# Shaping an antibody against a Helcococcus EIIA protein

The target was the ascorbate-specific PTS system EIIA component from Helcococcus: MDITKIIKKENISIIDKKLNWKEAIRLAASPLVEQGYVEKRYPEEIIKNTLEFGPYYILVEDVAFLHVRPEQGVISDQIGILLNKIPVSFSKGDKSKDVKLFITFAAECSENHLEIMQLLAEILGDEDKIKSLLDSVDENEIYNLITNF

The starting binder was an antibody Fv: VH: EVQLQESGPSLVKPSQTLSLTCSVTGDSISIKALSWIRKFPGNKLEYMGYISIDDSGEYHPSLKSRISITRDTSKNQHYLQLSSVTTEDTATYYCANLNDDYWGEGTLVTVSA VL: DIVLTQSPATLSVTPGDSVSLSCRASQSILKALHWYQQKSHESPRLLIKYAKTPESGIPSRFSGSGSGTDFTLSINSVETEDFGMYFCQQFFSMLFTFGGGTKLEIK

In silico complex, binder last:
């Protein structure tokens, strides 16, 4: 899969705002909702899953992989990235669940879902690349780090 | 302390519908997702599915055509229905809240003519 | 589906031995893996969360390691109460799957 076809520079944002985790999920998913890659319910499905299963998508320090199954409001494949310089707490009293980098991805079928997760898992298994992403100050820098792995 | 208890018939004939109840008791505040898991005679575990707080079910694809997971919040009960059973559905059935690691004791269901 | 392959299927040991149980995923799941113990006639019990984090009340002789596709559950100095089945479970996708299990038994 060519990642450059499912990530766009306009869907990458860097912010510096104090947010709760629900606000962060909605903001991270908002470019995909506004551009029609996912239905309006998509961020609410992520919030619902979080309430039911906990923040299961926090699998790398400071990073959240926001996603749902294709049937839960996905229209077409896309990746959005939100970097918040102020960490967002997902569990009171547990700093290991604080997040700065939100990677939201939508996959229109099960095969694409697994391919995108596999691709992102390769990128995020590289600790140096994660550190570079977290230290980024420019959306183009984030785009280049994700697309040139 | 939260307690989960499965109940239902221990013997079901092929082609019938297996119906199980999971009763939730104790000081649980959880109306969160409740999952059903089964363990086959060879010690293989299979995740069957869960019911969401909005009463939507998510099911393993191999079971999707014959499984239904529902609940009655007024009774604190969750239900599993598995239609058109065969002898390969013989297993110990568990209800569980996987997030908090609460499991029922399990109930053995044998599918035999 | 993400397939989890556990090896060995059976591990025969003497109490006091140290052992390692393997779980391999068909694709990278980062650290999205739990380890469960199931003793005879009991329900499964969560041992290790997120590949490496022991659940509250789990003896220190149990530890988890690995990330990506290769995961290990280690038991340092096996005790008689440790015999039973061990399962890995992935939650990387919302379609959860379990490994085939490893039976830890007395030699």
């Amino acid at each position: 899969m060519d990642i450059t076809k499912i990530i766009k520079k306009e869907n990458i944002s860097i912010i510096d705002k104090k947010l709760n985790w629900k606000e962060a999920i909605r903001l991270a998913a908002s470019p995909l909702v506004e551009q029609g890659y996912v239905e309006k319910r998509y961020p609410e499905e992520i919030i619902k899953n979080t309430l039911e299963f906990g923040p299961y998508y926090i699998l790398v320090e400071d990073v959240a992989f926001l996603h749902v199954r294709p049937e839960q409001g996905v229209i077409s494949d896309q990746i959005g990235i939100l970097l918040n310089k102020i960490p967002v707490s997902f569990s009171k009293g547990d700093k290991s669940k604080d997040v700065k980098l939100f990677i939201t991805f939508a996959a229109e079928c099960s095969e694409n879902h697994l391919e995108i997760m596999q691709l992102l898992a390769e990128i995020l298994g590289d600790e140096d690349k994660i550190k570079s992403l977290l230290d980024s100050v420019d959306e183009n820098e984030i785009y280049n780090l994700i697309t040139n792995f | 302390e939260v307690q989960l208890q499965e109940s239902g018939p221990s013997l079901v004939k092929p082609s019938q519908t297996l119906s199980l109840t999971c009763s939730v008791t104790g000081d649980s505040i959880s109306i969160k997702a409740l999952s059903w898991i089964r363990k086959f005679p060879g010690n293989k575990l299979e995740y069957m599915g869960y019911i969401s707080i909005d009463d939507s079910g998510e099911y393993h694809p191999s079971l999707k055509s014959r499984i239904s997971i529902t609940r009655d919040t007024s009774k604190n009960q969750h239900y599993l229905q598995l239609s058109s059973v065969t002898t390969e559905d013989t297993a110990t059935y568990y209800c569980a809240n996987l997030n908090d690691d609460y499991w029922g004791e399990g109930t053995l269901v044998t599918v035999s003519a | 589906d993400i397939v989890l392959t556990q090896s060995p299927a059976t591990l025969s040991v003497t109490p006091g031995d140290s052992v390692s149980l393997s779980c391999r995923a068909s694709q990278s799941i980062l650290k999205a893996l739990h380890w469960y113990q199931q003793k005879s006639h009991e329900s499964p019990r969560l041992l290790i969360k997120y590949a490496k984090t022991p659940e509250s009340g789990i003896p220190s002789r149990f530890s988890g390691s690995g990330s990506g596709t290769d995961f290990t559950l280690s038991i340092n100095s096996v005790e008689t109460e440790d015999f039973g089945m061990y399962f890995c479970q992935q939650f990387f996708s919302m379609l959860f799957t379990f490994g085939g299990g490893t039976k830890l038994e007395i030699k």

The heavy chain faced target Lys48, Glu52, Phe53 and Arg69, while the light chain covered a hydrophobic patch around target Leu59, Phe65 and Met117. Numbering runs sequentially along each chain rather than following an antibody scheme. All structures and binding outcomes here were computed, not measured.

## The hydrophobic patch and the Glu52 helix

Round 1 tried light-chain Phe91→Tyr + Phe92→Tyr. Both phenylalanines touched target Leu59, and Phe92 also reached Phe65 and Met117. The variant was expected to be a much weaker binder than the start. It could not be placed reliably on the target, so no contacts explained the loss.

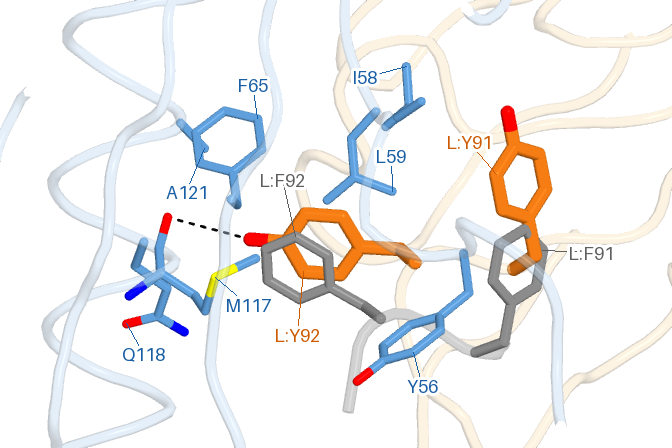
Light-chain Phe91→Tyr + Phe92→Tyr near target Leu59, Phe65 and Met117, with old side chains gray, new ones orange and target residues blue. These views use one predicted model apiece and draw its polar contacts as dashes; the discussion ignores those that don't recur across predictions.

Round 2 paired heavy-chain Ile53→Ser + light-chain Met94→Leu. The isoleucine lay against target Lys48 and Glu52, the methionine against Phe53, Tyr56 and Arg69. Expected to be a stronger binder, this design became the incumbent, the base for further changes. Ser53 kept a backbone hydrogen bond to target Glu52 and added one from its hydroxyl, plausibly suiting that acidic neighbor better. Leu94 rested on target Tyr56.

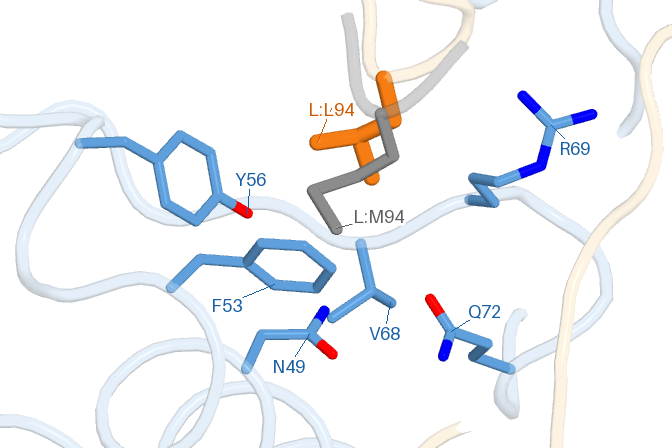
Light-chain Met94→Leu beside target Phe53, Tyr56 and Arg69.

In round 3, heavy-chain Tyr50→Ala + light-chain Lys31→Asn replaced residues touching target Phe53 and Leu59, respectively. The prediction was a weaker binder. Asn31 hydrogen-bonded to the target's Leu59 backbone, but heavy-chain positions 50 and 33 both lost Phe53, which probably outweighed that gain.

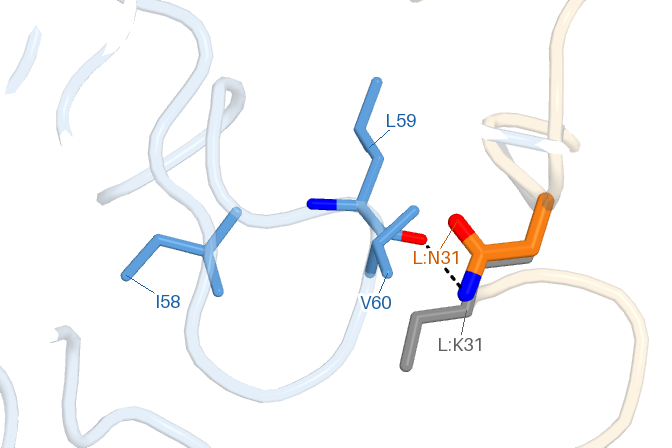
Light-chain Lys31→Asn beside target Ile58, Leu59 and Val60.

Round 4 combined heavy-chain Ser53→Lys + light-chain Phe91→Tyr. The serine hydrogen-bonded to target Glu52, and the phenylalanine met Tyr56 and Leu59. A much weaker binder was expected. Lys53 lost the side-chain hydrogen bond without forming a salt bridge, while Tyr91 lost target Tyr56. Either could have been costly.

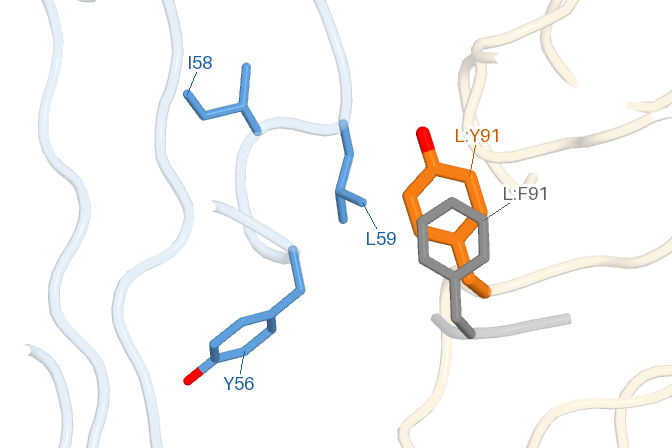
Light-chain Phe91→Tyr with target Tyr56, Ile58 and Leu59.

Round 5 made light-chain Leu30→Phe + Phe92→Leu. Leu30 touched target Leu59, Ala121 and Leu124; Phe92 touched Leu59, Phe65, Met117 and Ala121. The result was expected to be a stronger binder and became the incumbent. Phe30 spread across target Leu59, Val60, Phe65, Met117 and Ala121, while Leu92 kept only Met117. The patch seemed better served by a ring at position 30, though a new hydrogen bond from heavy-chain Tyr50 to target Arg69 may also have helped.

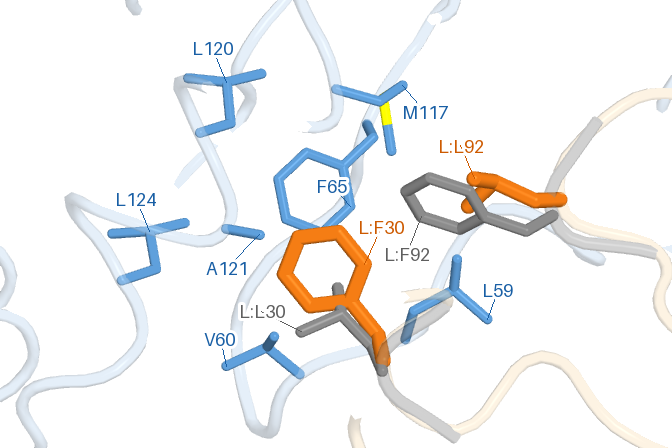
Light-chain Leu30→Phe + Phe92→Leu among target Leu59, Phe65, Met117 and Ala121.

## Around the tyrosines at position 50

Round 6 brought heavy-chain Tyr50→Gly + light-chain Phe30→Val + light-chain Ala32→Gly. The tyrosine engaged target Phe53 and Arg69, the phenylalanine covered the patch, and the alanine touched Leu59. This was predicted to be a much weaker binder. Gly50 made no lasting contact, Gly32 only grazed the target, and Val30 lost target Val60, Phe65 and Met117 while gaining Leu124. The smaller residues probably left the interface underfilled.

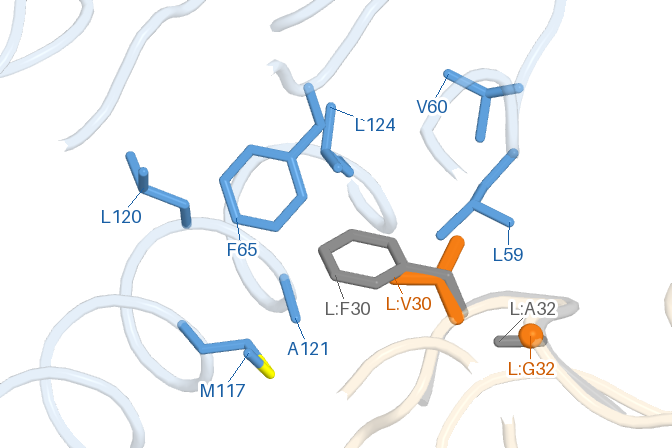
Light-chain Phe30→Val + Ala32→Gly near target Leu59, Phe65 and Leu124.

Round 7 tested heavy-chain Asn99→Asp + light-chain Tyr50→Asn. Asn99 sat against target Phe53, and Tyr50 against Leu59 and Lys97. The expected outcome was a much weaker binder. Asp99 still met target Phe53, but light-chain positions 31, 50 and 91 all lost Leu59. That lost packing, or a charge beside a nonpolar ring, might have been responsible.

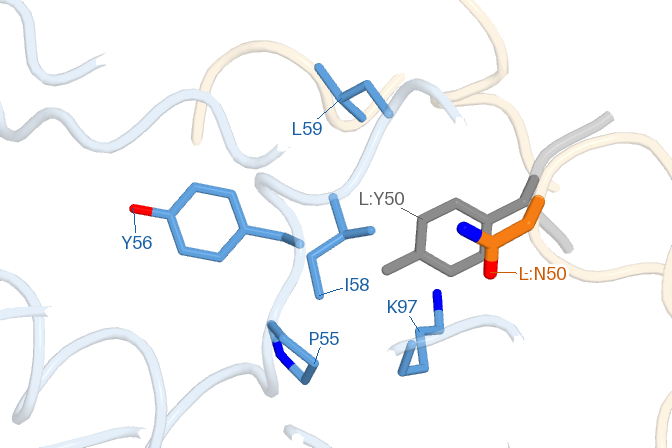
Light-chain Tyr50→Asn with target Ile58, Leu59 and Lys97.

In round 8, heavy-chain Tyr50→Trp + light-chain Phe30→Tyr altered the ring spanning target Phe53 and Arg69 and the ring covering the patch. A much weaker binder was again predicted. Trp50 kept target Phe53 but lost the Arg69 hydrogen bond, and Tyr30 gave up target Phe65, Met117 and Ala121. Its hydroxyl may have been unwelcome on so oily a surface.

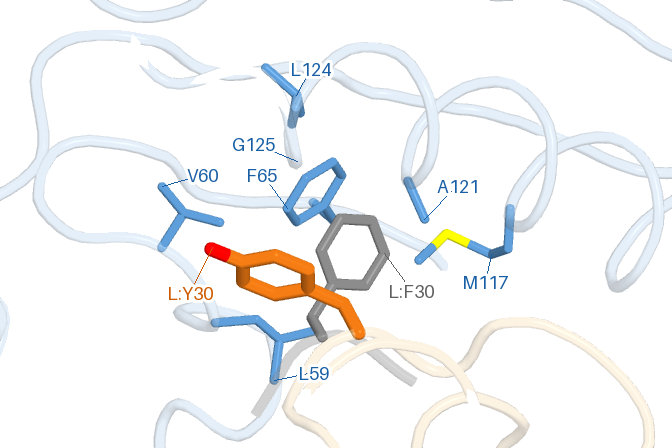
Light-chain Phe30→Tyr among target Leu59, Val60, Phe65 and Leu124.

Round 9 introduced heavy-chain Ala33→Asn + Tyr50→Gln. Both old residues touched target Phe53; the alanine's backbone also bonded to Glu52, and the tyrosine to Arg69. The design was expected to be a much weaker binder. Gln50 still reached target Phe53, but both hydrogen bonds vanished and Asn33 made only glancing contact, suggesting a poor fit for the larger residue there.

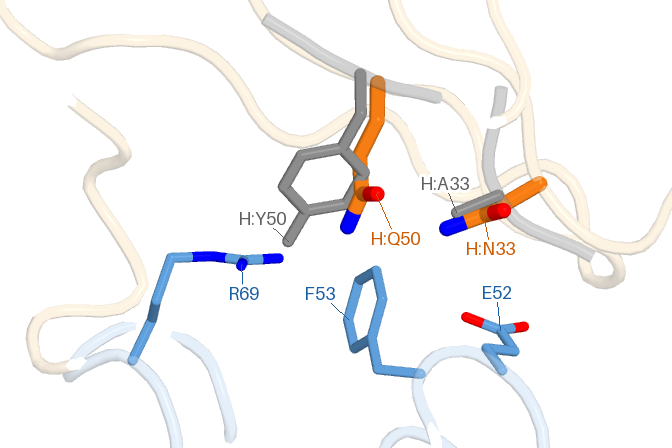
Heavy-chain Ala33→Asn + Tyr50→Gln beside target Glu52, Phe53 and Arg69.

## The target loop from Tyr56 to Leu59

Round 10 joined heavy-chain Ser52→Thr + light-chain Phe91→Ile + light-chain Leu94→Phe. The serine touched target Glu52, the phenylalanine Tyr56 and Leu59, and the leucine Phe53 and Tyr56. The prediction was a weaker binder. Thr52 added target Phe53, but neither new light-chain residue stayed in contact, the likelier source of the decline.

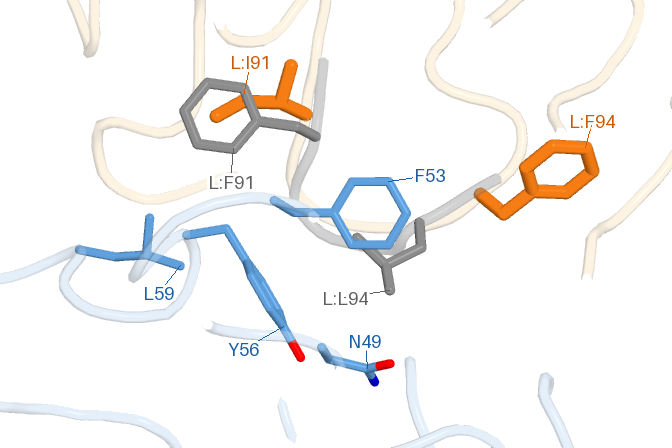
Light-chain Phe91→Ile + Leu94→Phe near target Phe53, Tyr56 and Leu59.

Round 11 tried heavy-chain Glu58→Ser + light-chain Phe91→Asn. The glutamate formed a salt bridge with target Arg69, while the ring leaned on Tyr56 and Leu59. This too was expected to be a weaker binder. The bridge disappeared, as did heavy-chain Tyr50's bond to Arg69, and Asn91 merely brushed target Tyr56. Both polar and packing losses probably contributed.

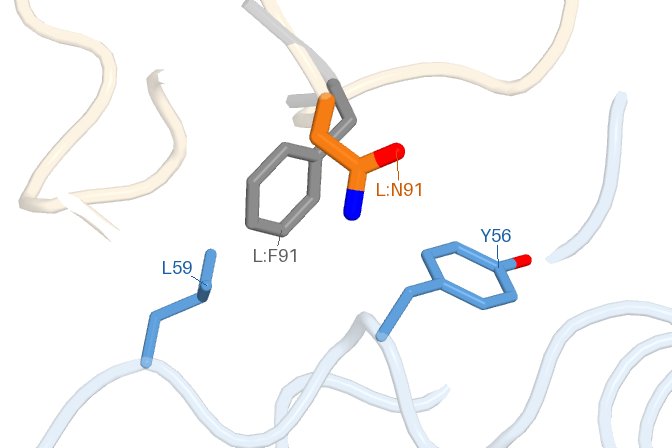
Light-chain Phe91→Asn with target Tyr56 and Leu59.

Round 12 made light-chain Lys31→Thr + Tyr50→Ile. Both originals touched target Leu59, and the tyrosine also met Lys97. A much weaker binder was expected. Thr31 hydrogen-bonded to the target's Leu59 backbone, but Ile50 only skimmed the surface. As in round 3, that bond apparently could not offset a missing tyrosine.

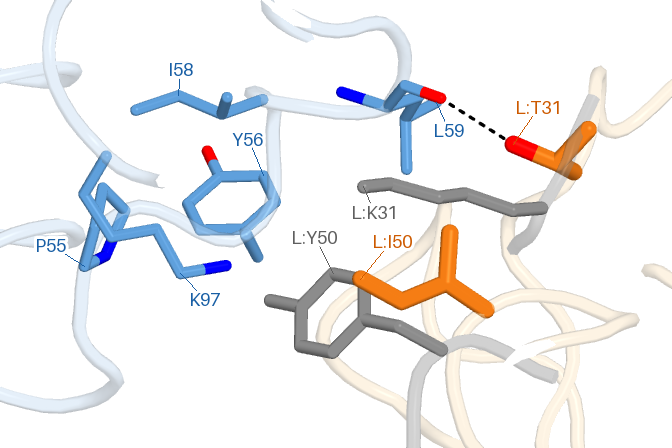
Light-chain Lys31→Thr + Tyr50→Ile beside target Ile58, Leu59 and Lys97.

## The Lys48 edge and the light-chain loops

Round 13 combined heavy-chain Ser52→Thr + heavy-chain Asp54→Phe + light-chain Lys31→Arg. The serine touched target Glu52 and the lysine Leu59; the aspartate formed a salt bridge with target Lys48 but sat near the similarly charged Glu45. Predicted to be a stronger binder, the variant took over as incumbent. Phe54 lay along target Lys48 and Glu52, Thr52 added Phe53, and Arg31 kept Leu59. Extra packing and relief from repulsion may have repaid the lost bridge, though no change was isolated.

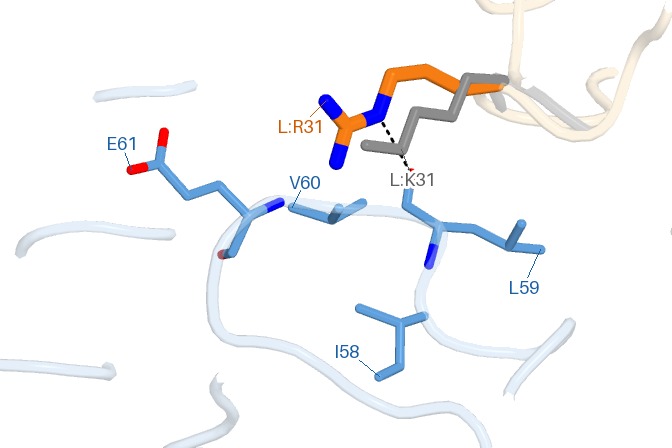
Light-chain Lys31→Arg near target Leu59, Val60 and Glu61.

In round 14, heavy-chain Phe54→Asp + light-chain Phe30→Leu restored starting residues in place of the ring on target Lys48 and Glu52 and the ring on the patch. The result was expected to be a weaker binder. Asp54 regained its salt bridge but lacked the ring's packing, and Leu30 missed target Met117 and Leu120. Reduced coverage was a plausible cause.

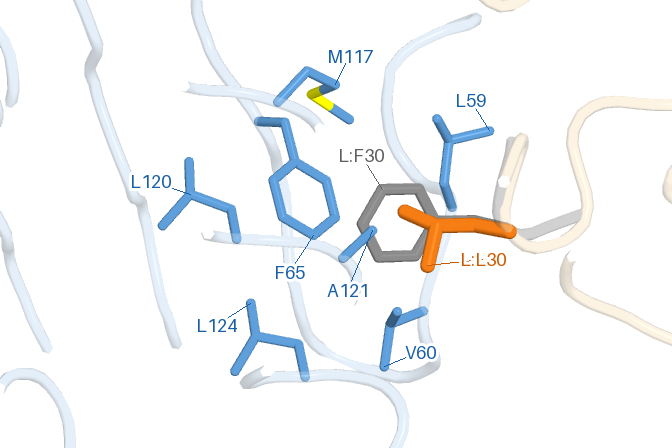
Light-chain Phe30→Leu among target Leu59, Phe65, Met117 and Leu120.

Round 15 tested heavy-chain Phe54→Tyr + light-chain Phe91→Tyr. The first ring touched target Lys48 and Glu52, the second Tyr56. The prediction was a much weaker binder. Tyr54 kept its contacts and added a hydrogen bond to target Asn49, whereas Tyr91 scarcely reached Tyr56. Suspicion fell on Tyr91, which rounds 1 and 4 also contained.

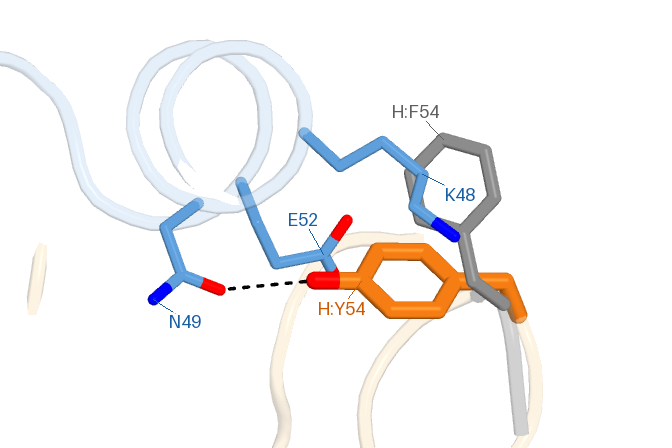
Heavy-chain Phe54→Tyr with target Lys48, Asn49 and Glu52.

Round 16 paired heavy-chain Phe54→Leu + light-chain Ile29→Lys. The phenylalanine rested on target Lys48 and Glu52, while the isoleucine had no consistent target contact. A much weaker binder was expected. Leu54 kept only target Lys48, and Lys29 stayed out of contact. The contacts hardly explained so large a drop; perhaps lysine disturbed the loop carrying light-chain Phe30.

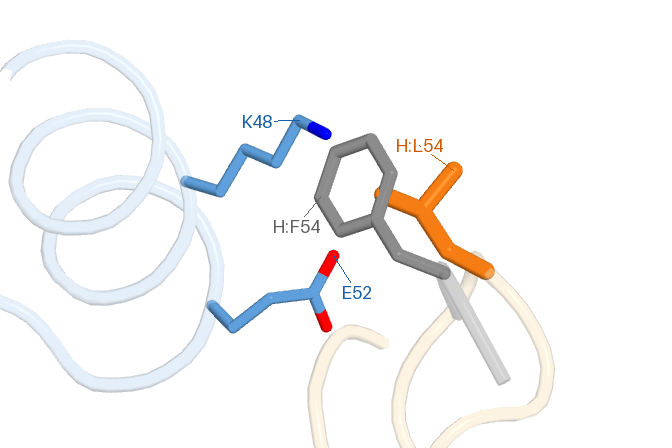
Heavy-chain Phe54→Leu beside target Lys48 and Glu52.

## The whole interface

The best design came from round 13: VH: EVQLQESGPSLVKPSQTLSLTCSVTGDSISIKALSWIRKFPGNKLEYMGYITSFDSGEYHPSLKSRISITRDTSKNQHYLQLSSVTTEDTATYYCANLNDDYWGEGTLVTVSA VL: DIVLTQSPATLSVTPGDSVSLSCRASQSIFRALHWYQQKSHESPRLLIKYAKTPESGIPSRFSGSGSGTDFTLSINSVETEDFGMYFCQQFLSLLFTFGGGTKLEIK

It carried heavy-chain Ser52→Thr + Ile53→Ser + Asp54→Phe and light-chain Leu30→Phe + Lys31→Arg + Phe92→Leu + Met94→Leu. Its interface was modelled with confidence, and it was expected to be a much stronger binder than the start.

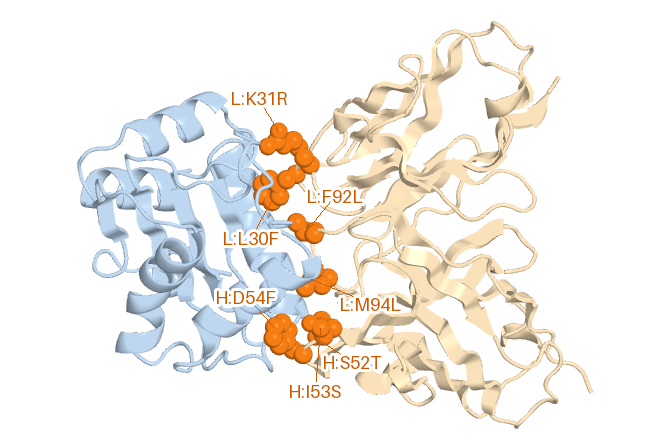
The final complex, with the target pale blue, the binder pale orange and side chains differing from the start as orange spheres.

## What this target wants

Changes always came in groups, so preferences at single positions remain inferences. On the light chain, the predictions favored Phe30 across the target's Leu59, Phe65 and Met117 patch, alongside a smaller Leu92. They also favored Phe91 and Leu94 against target Tyr56, and keeping Tyr50.

On the heavy chain, they favored small Ala33 and Ser53 for hydrogen bonds to target Glu52, with Thr52 and Phe54 packing along the same helix. Tyr50 linked target Phe53 and Arg69, and acidic Glu58 paired with that arginine.

The predictions disfavored designs that replaced either chain's Tyr50, shrank light-chain Phe30 or Phe91, or added a hydroxyl to either of those rings. A new hydrogen bond did not rescue any design that had lost one of those two tyrosines.